# Minibinder variants against a phage tail tubular protein

The target was the tail tubular protein of an uncultured Caudovirales phage.

Target sequence: MAYQTMTAATLRSTVRDITDLDTEDLSDSLLNLYIRDGYYRILDLEQRWTFLETSFTFATVANQRAYTIANLTADPIASVVSITDATGVGKRLEMVGYDTLEETYLGTYDTSGDPLFYAVWQGKIHLFPKPSNVRTLTARGYREPIDWATTGGAVDASSNLHFALVYYACSRIFQGLEDAAMSEVYKRAFDEGVQLARANITKPTSHAYTIVSAGRTKGRPTFNGWTATLGRNFDWSQY

Starting binder sequence: HRPDAGMTDEEVFQVSRRMYRRLQERYAQEKQARKLIARFRRIAAARAADPGSPEVALAMRKLYRRMARLLYRLARKHQ

All structures and binding effects described here were computed, not measured.

## Helix 3 and the target loop around D20

Trial 1 combined R42E, R66K and R69N. On binder helix 2, R42 formed a salt bridge with target E24. On helix 3, R66 lay against target D20 and L21 and paired with D25, while R69 paired with target D20 and hydrogen-bonded to the T19 backbone. The variant scored below the starting design and was dropped. It could not be placed reliably on the target. Losing positive charge beside an acidic loop was a plausible cause, although the three effects could not be separated.

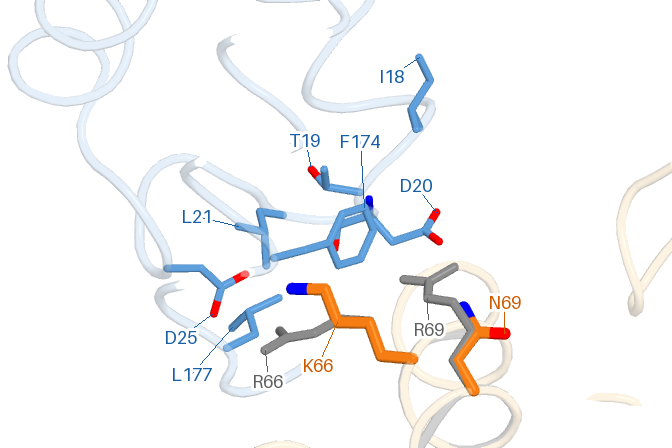
R66K and R69N overlaid on the earlier pose near target T19, D20 and D25, with old side chains gray, new ones orange and target residues blue. The close-ups each come from a single predicted structure, whose polar contacts are dashed; the discussion ignores those that don't recur across predictions.

In trial 2, R66Y alone replaced the arginine that touched target D20, L21 and D25. Computed binding went down sharply. No dependable pose emerged, but a neutral tyrosine presumably could not replace the salt bridge to D25.

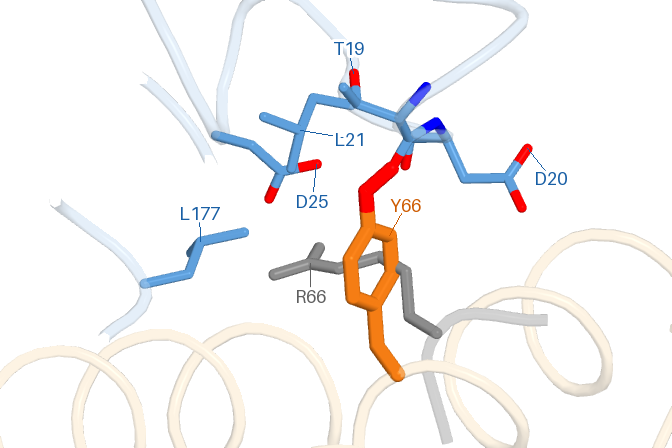
R66Y beside target D20, L21 and D25.

Trial 3 made the neighboring substitution R65Y, at an arginine that both rested against target D20 and paired with its charge. The modelled interaction got much weaker. The binder's placement was uncertain, and the loss of that charge pair was the likely cost.

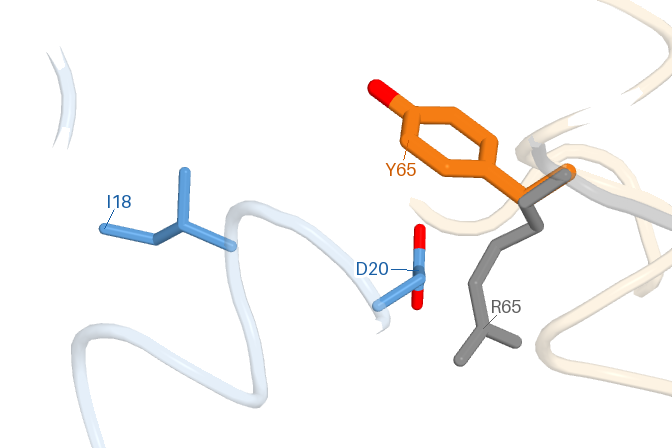
R65Y overlaid on the earlier pose, with target I18 and D20.

Trial 4 changed the same partner of target D20 to lysine, R65K. The predicted effect was negative, and the starting design remained the current lead. The variant had no reliable pose. Since lysine kept the charge, the result suggested that arginine's reach or its flat guanidinium group also mattered.

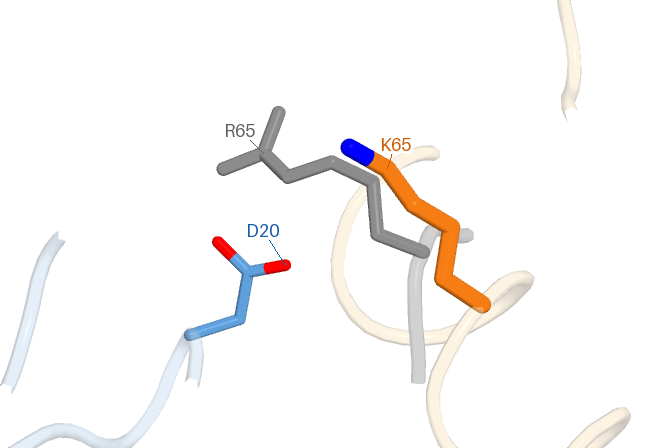
R65K next to target D20.

Trial 5 introduced K62R one helical turn away, where the lysine lay against target D20. Computed binding went up, and the variant became the current lead. R62 kept the D20 contact and added a salt bridge to target D17, probably because the longer side chain could span both aspartates. Binder R39 also gained close contact with target E24.

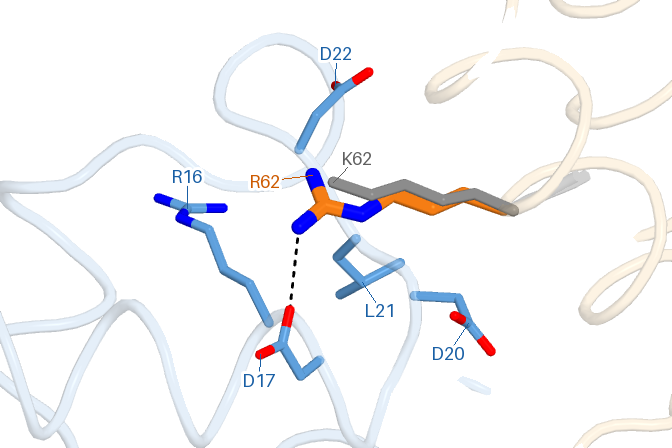
K62R with target R16, D17, D20 and D22.

## Contacts with target D17–D25 and L177–D179

Trial 6 combined Q32S, R39E and R62D. In the current lead, Q32 touched target L177, R39 formed salt bridges with target D22, E24 and D25, and R62 engaged target D17 and D20. The combination was predicted to weaken binding greatly and gave no trustworthy pose. Both charge reversals probably brought repulsion from the acidic surface, although no single substitution could be blamed.

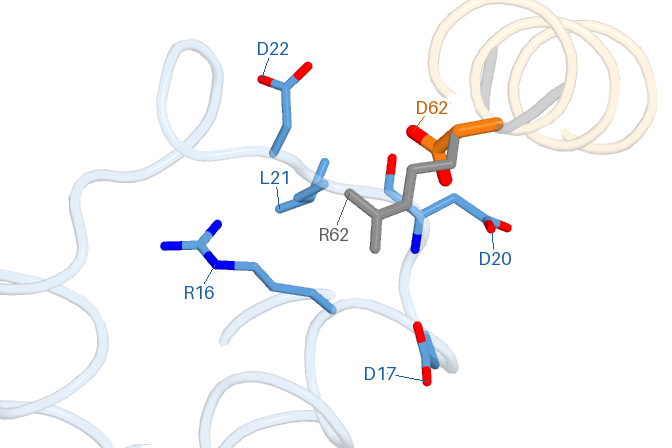
R62D overlaid on the earlier pose near target D17, D20 and D22.

In trial 7, R73Y replaced an arginine that hydrogen-bonded to the backbone of target L177 and E178 and rested on D179. The variant scored far below the current lead. Its contacts could not be assigned, but a single tyrosine hydroxyl seemed a poor substitute for a charged group that can donate several hydrogen bonds.

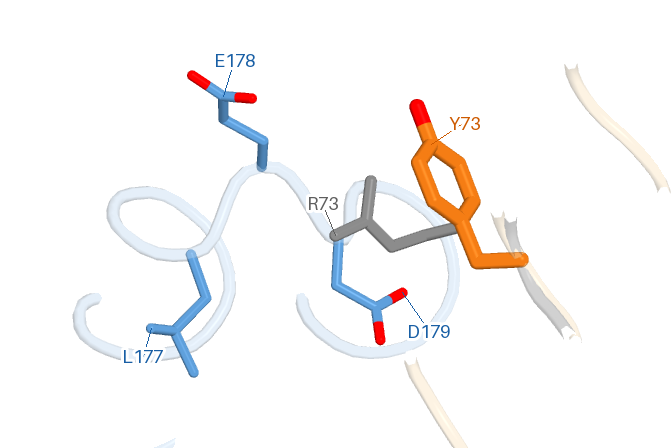
R73Y overlaid on the earlier pose, with target L177, E178 and D179.

Trial 8 tested R66I at the position lying over target D20 and L21 and paired with D25. The predicted effect was strongly negative, and the binding geometry was unresolved. As with tyrosine, nonpolar surface apparently could not make up for a long, charged side chain.

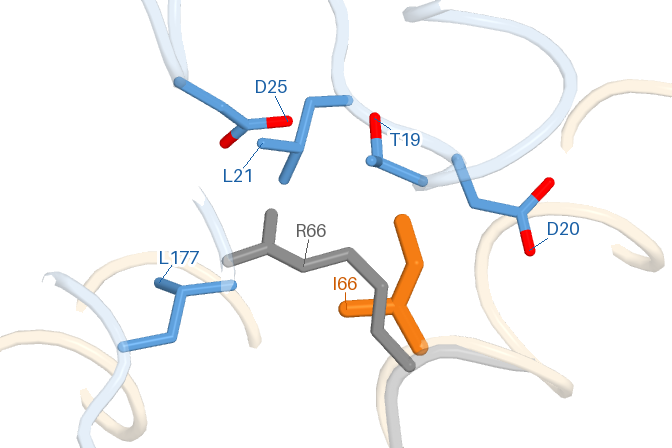
R66I near target D20, L21 and D25.

## The binder's ends and the edge of the interface

Trial 9 introduced A75E near the end of helix 3, where the alanine had no consistent target contact. Computed binding was essentially unchanged, and the substitution was not kept. E75 lay against target Y239 and hydrogen-bonded to it. The cost of partly removing water from a carboxylate may have offset these contacts.

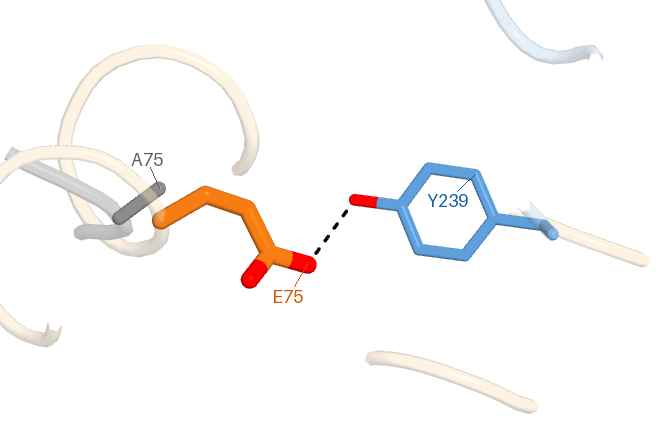
A75E beside target Y239, with the old binder overlaid on the new pose.

Trial 10 combined H1S in the binder's N-terminal loop with A68L and A75D on helix 3. None of the original residues touched the target consistently. The modelled interaction got stronger, and all three substitutions were carried forward alongside K62R. The new residues made no steady contacts in this model either, so the contacts neither explained the gain nor singled out its source.

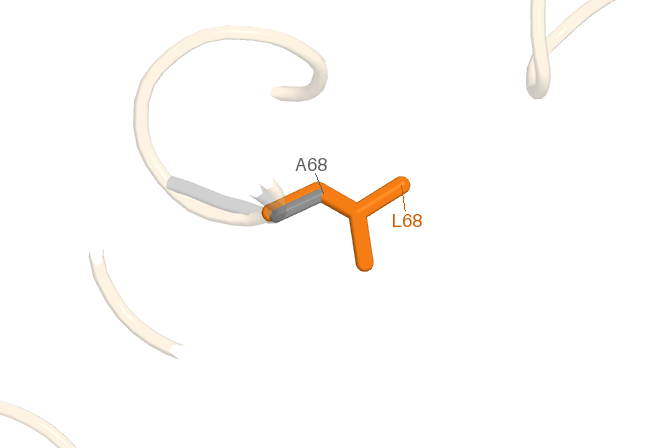
A68L, with no target residue close enough to be drawn.

## The basic residues around the target's acidic loops

Trial 11 brought together R2M, R65E and R66V. Binder R2 hydrogen-bonded to the backbone of target D17, while R65 and R66 paired with target D20 and D25, respectively. Computed binding went down steeply, leaving no credible pose. Removing three positive charges and placing a glutamate near target D20 probably spoiled the charge match.

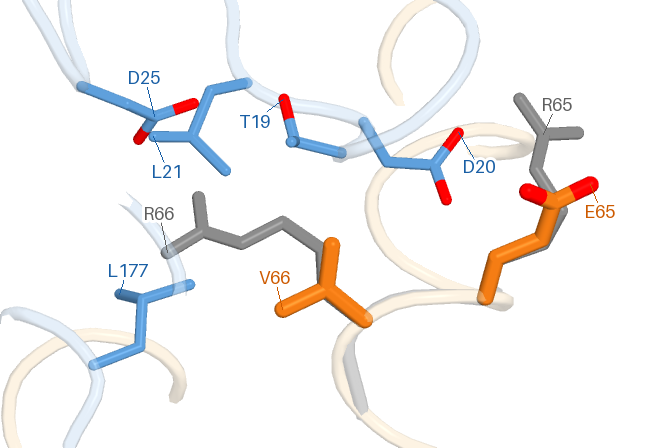
R66V and R65E overlaid on the earlier pose near target D20, L21 and D25.

In trial 12, R2L, R66K and R73H altered the residues that contacted target D17, the D20–D25 loop and L177–D179, respectively. This set scored far below the current lead and could not be positioned with confidence. Lost backbone hydrogen bonds and lysine's shorter reach could each have contributed.

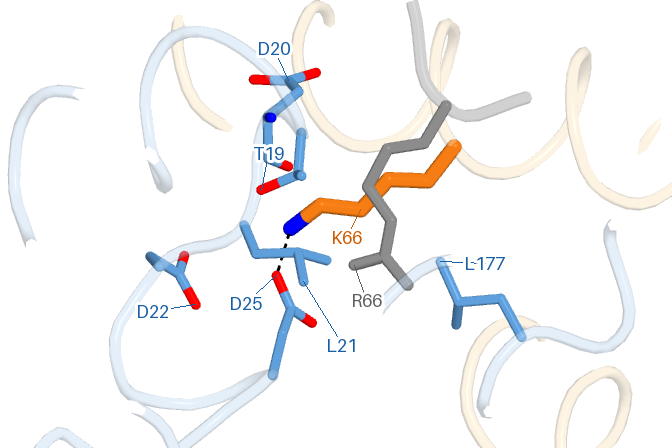
R66K with target D20, L21, D22 and D25.

Trial 13 made the single substitution R66W, again at the arginine spanning target D20, L21 and D25. The modelled interaction became far weaker. Although the pose was uncertain, the result matched those for tyrosine and isoleucine: uncharged side chains of quite different shapes all fared poorly, pointing to the D25 salt bridge as important.

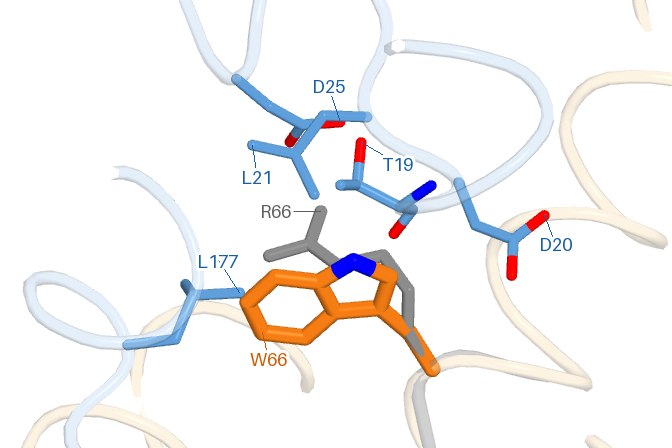
R66W overlaid on the earlier pose beside target D20, L21 and D25.

Trial 14 combined R39H, R66F and R73K. Binder R39 paired with target D22, E24 and D25, R66 shared D25, and R73 held the target backbone at L177 and E178. The predicted effect was large and negative, with no well-defined complex. Phenylalanine is neutral and histidine mostly so, which probably reduced attraction to the acidic loop. The part played by R73K was unknown.

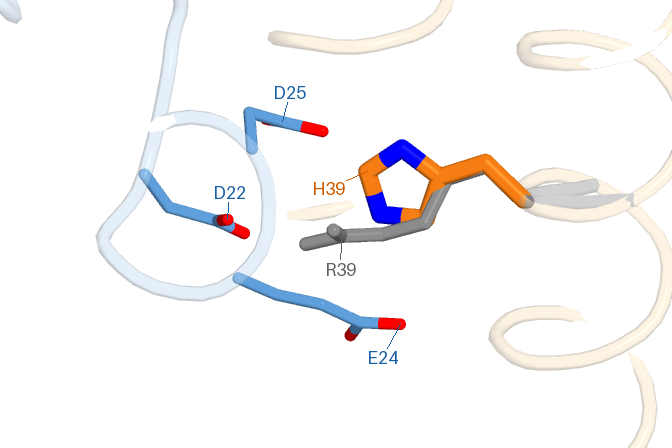
R39H overlaid on the earlier pose, with target D22, E24 and D25.

Trial 15 changed position 39 alone, with R39V replacing the arginine that bridged target D22, E24 and D25. It was predicted to weaken binding substantially. No reliable contacts could be read from the model, but a short, uncharged valine was unlikely to engage those carboxylates.

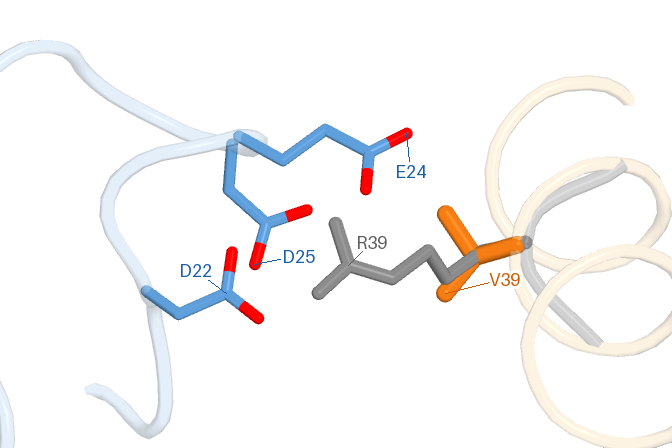
R39V overlaid on the earlier pose near target D22, E24 and D25.

## Backbone contacts at target D17 and T19

In trial 16, R2E reversed the charge of the binder loop residue that hydrogen-bonded to the backbone of target D17. The variant scored below the current lead. E2 made no persistent contact, while binder R69 gained one with target F174. A glutamate side chain cannot donate the hydrogen bond that arginine can, and the new contact apparently did not compensate.

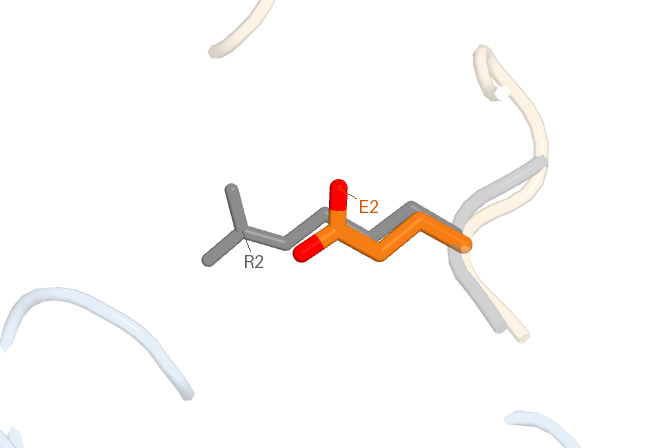
R2E, with the old binder overlaid on the new pose and no target residue near enough to be drawn.

Trial 17 introduced R69P, where the arginine hydrogen-bonded to the backbone of target T19 and paired with D20. Computed binding went down by a wide margin, and the binder's position became uncertain. Proline could supply neither interaction and may also have distorted helix 3, which carried several other contacting arginines.

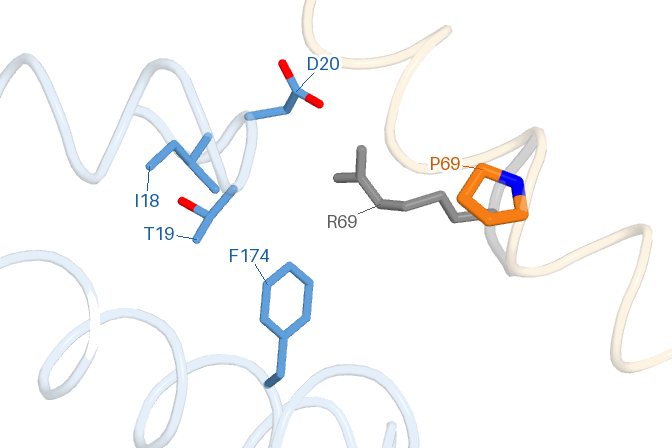
R69P overlaid on the earlier pose, with target T19, D20 and F174.

## Helix 2 and target D22, E24 and D25

Trial 18 tested R39K, at the arginine that formed salt bridges with target D22, E24 and D25 and lay against E24. The predicted effect was positive, and the variant became the current lead. K39 retained those salt bridges and rested against target D25 instead. Its compact ammonium group may have fitted better among the carboxylates while keeping the charge that valine lacked.

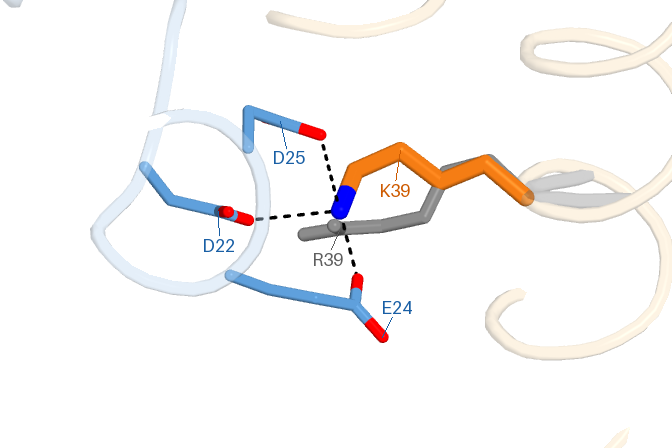
R39K among target D22, E24 and D25, with the old binder overlaid on the new pose.

## The complete interface

The best design came from trial 18 and carried H1S, R39K, K62R, A68L and A75D. It scored far above the starting design, and its interface was predicted with confidence.

Final binder sequence: SRPDAGMTDEEVFQVSRRMYRRLQERYAQEKQARKLIAKFRRIAAARAADPGSPEVALAMRRLYRRMLRLLYRLDRKHQ

In this model, binder L68 touched target W236 and binder D75 hydrogen-bonded to target Y239, although neither contact had been steady in trial 10. Binder P3 and R65 also lay against target W226, binder R22 and L71 against target Y239, and binder Y72 against target L230.

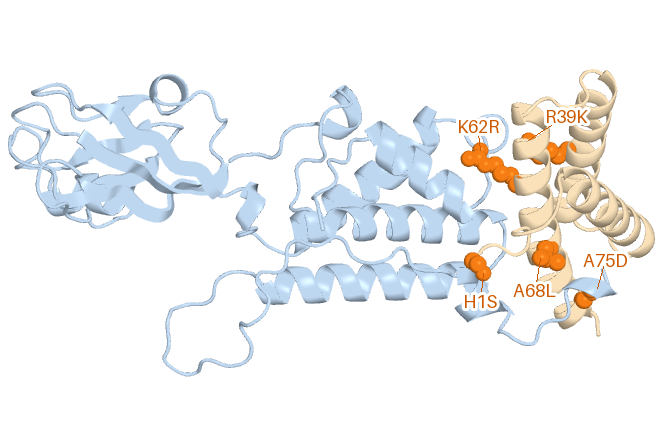
The final complex, with the target pale blue, the binder pale orange and side chains that differ from the start as orange spheres.

## What the target's surface favored

The predictions favored a positively charged helical face set against target D17–D25 and L177–D179. Binder positions 39, 65, 66, 69 and 73 appeared to carry the interface, since a single substitution at each could sharply lower computed binding, though the proline at 69 may have acted through the helix itself. Arginine was the best residue tried at 65, 66, 69 and 73, as well as at 2 and 62, which both contacted target D17.

The two basic residues were not interchangeable. Arginine scored above lysine at 62 and 65, whereas lysine was preferred at 39, among clustered carboxylates. At the binder's periphery, S1, L68 and D75 were favored as a group, while Q32 and R42 were never tested alone.

The predictions argued against acidic residues facing target D17–D25, proline within helix 3, and aromatic or aliphatic replacements for the basic side chains that formed the salt bridges and backbone hydrogen bonds.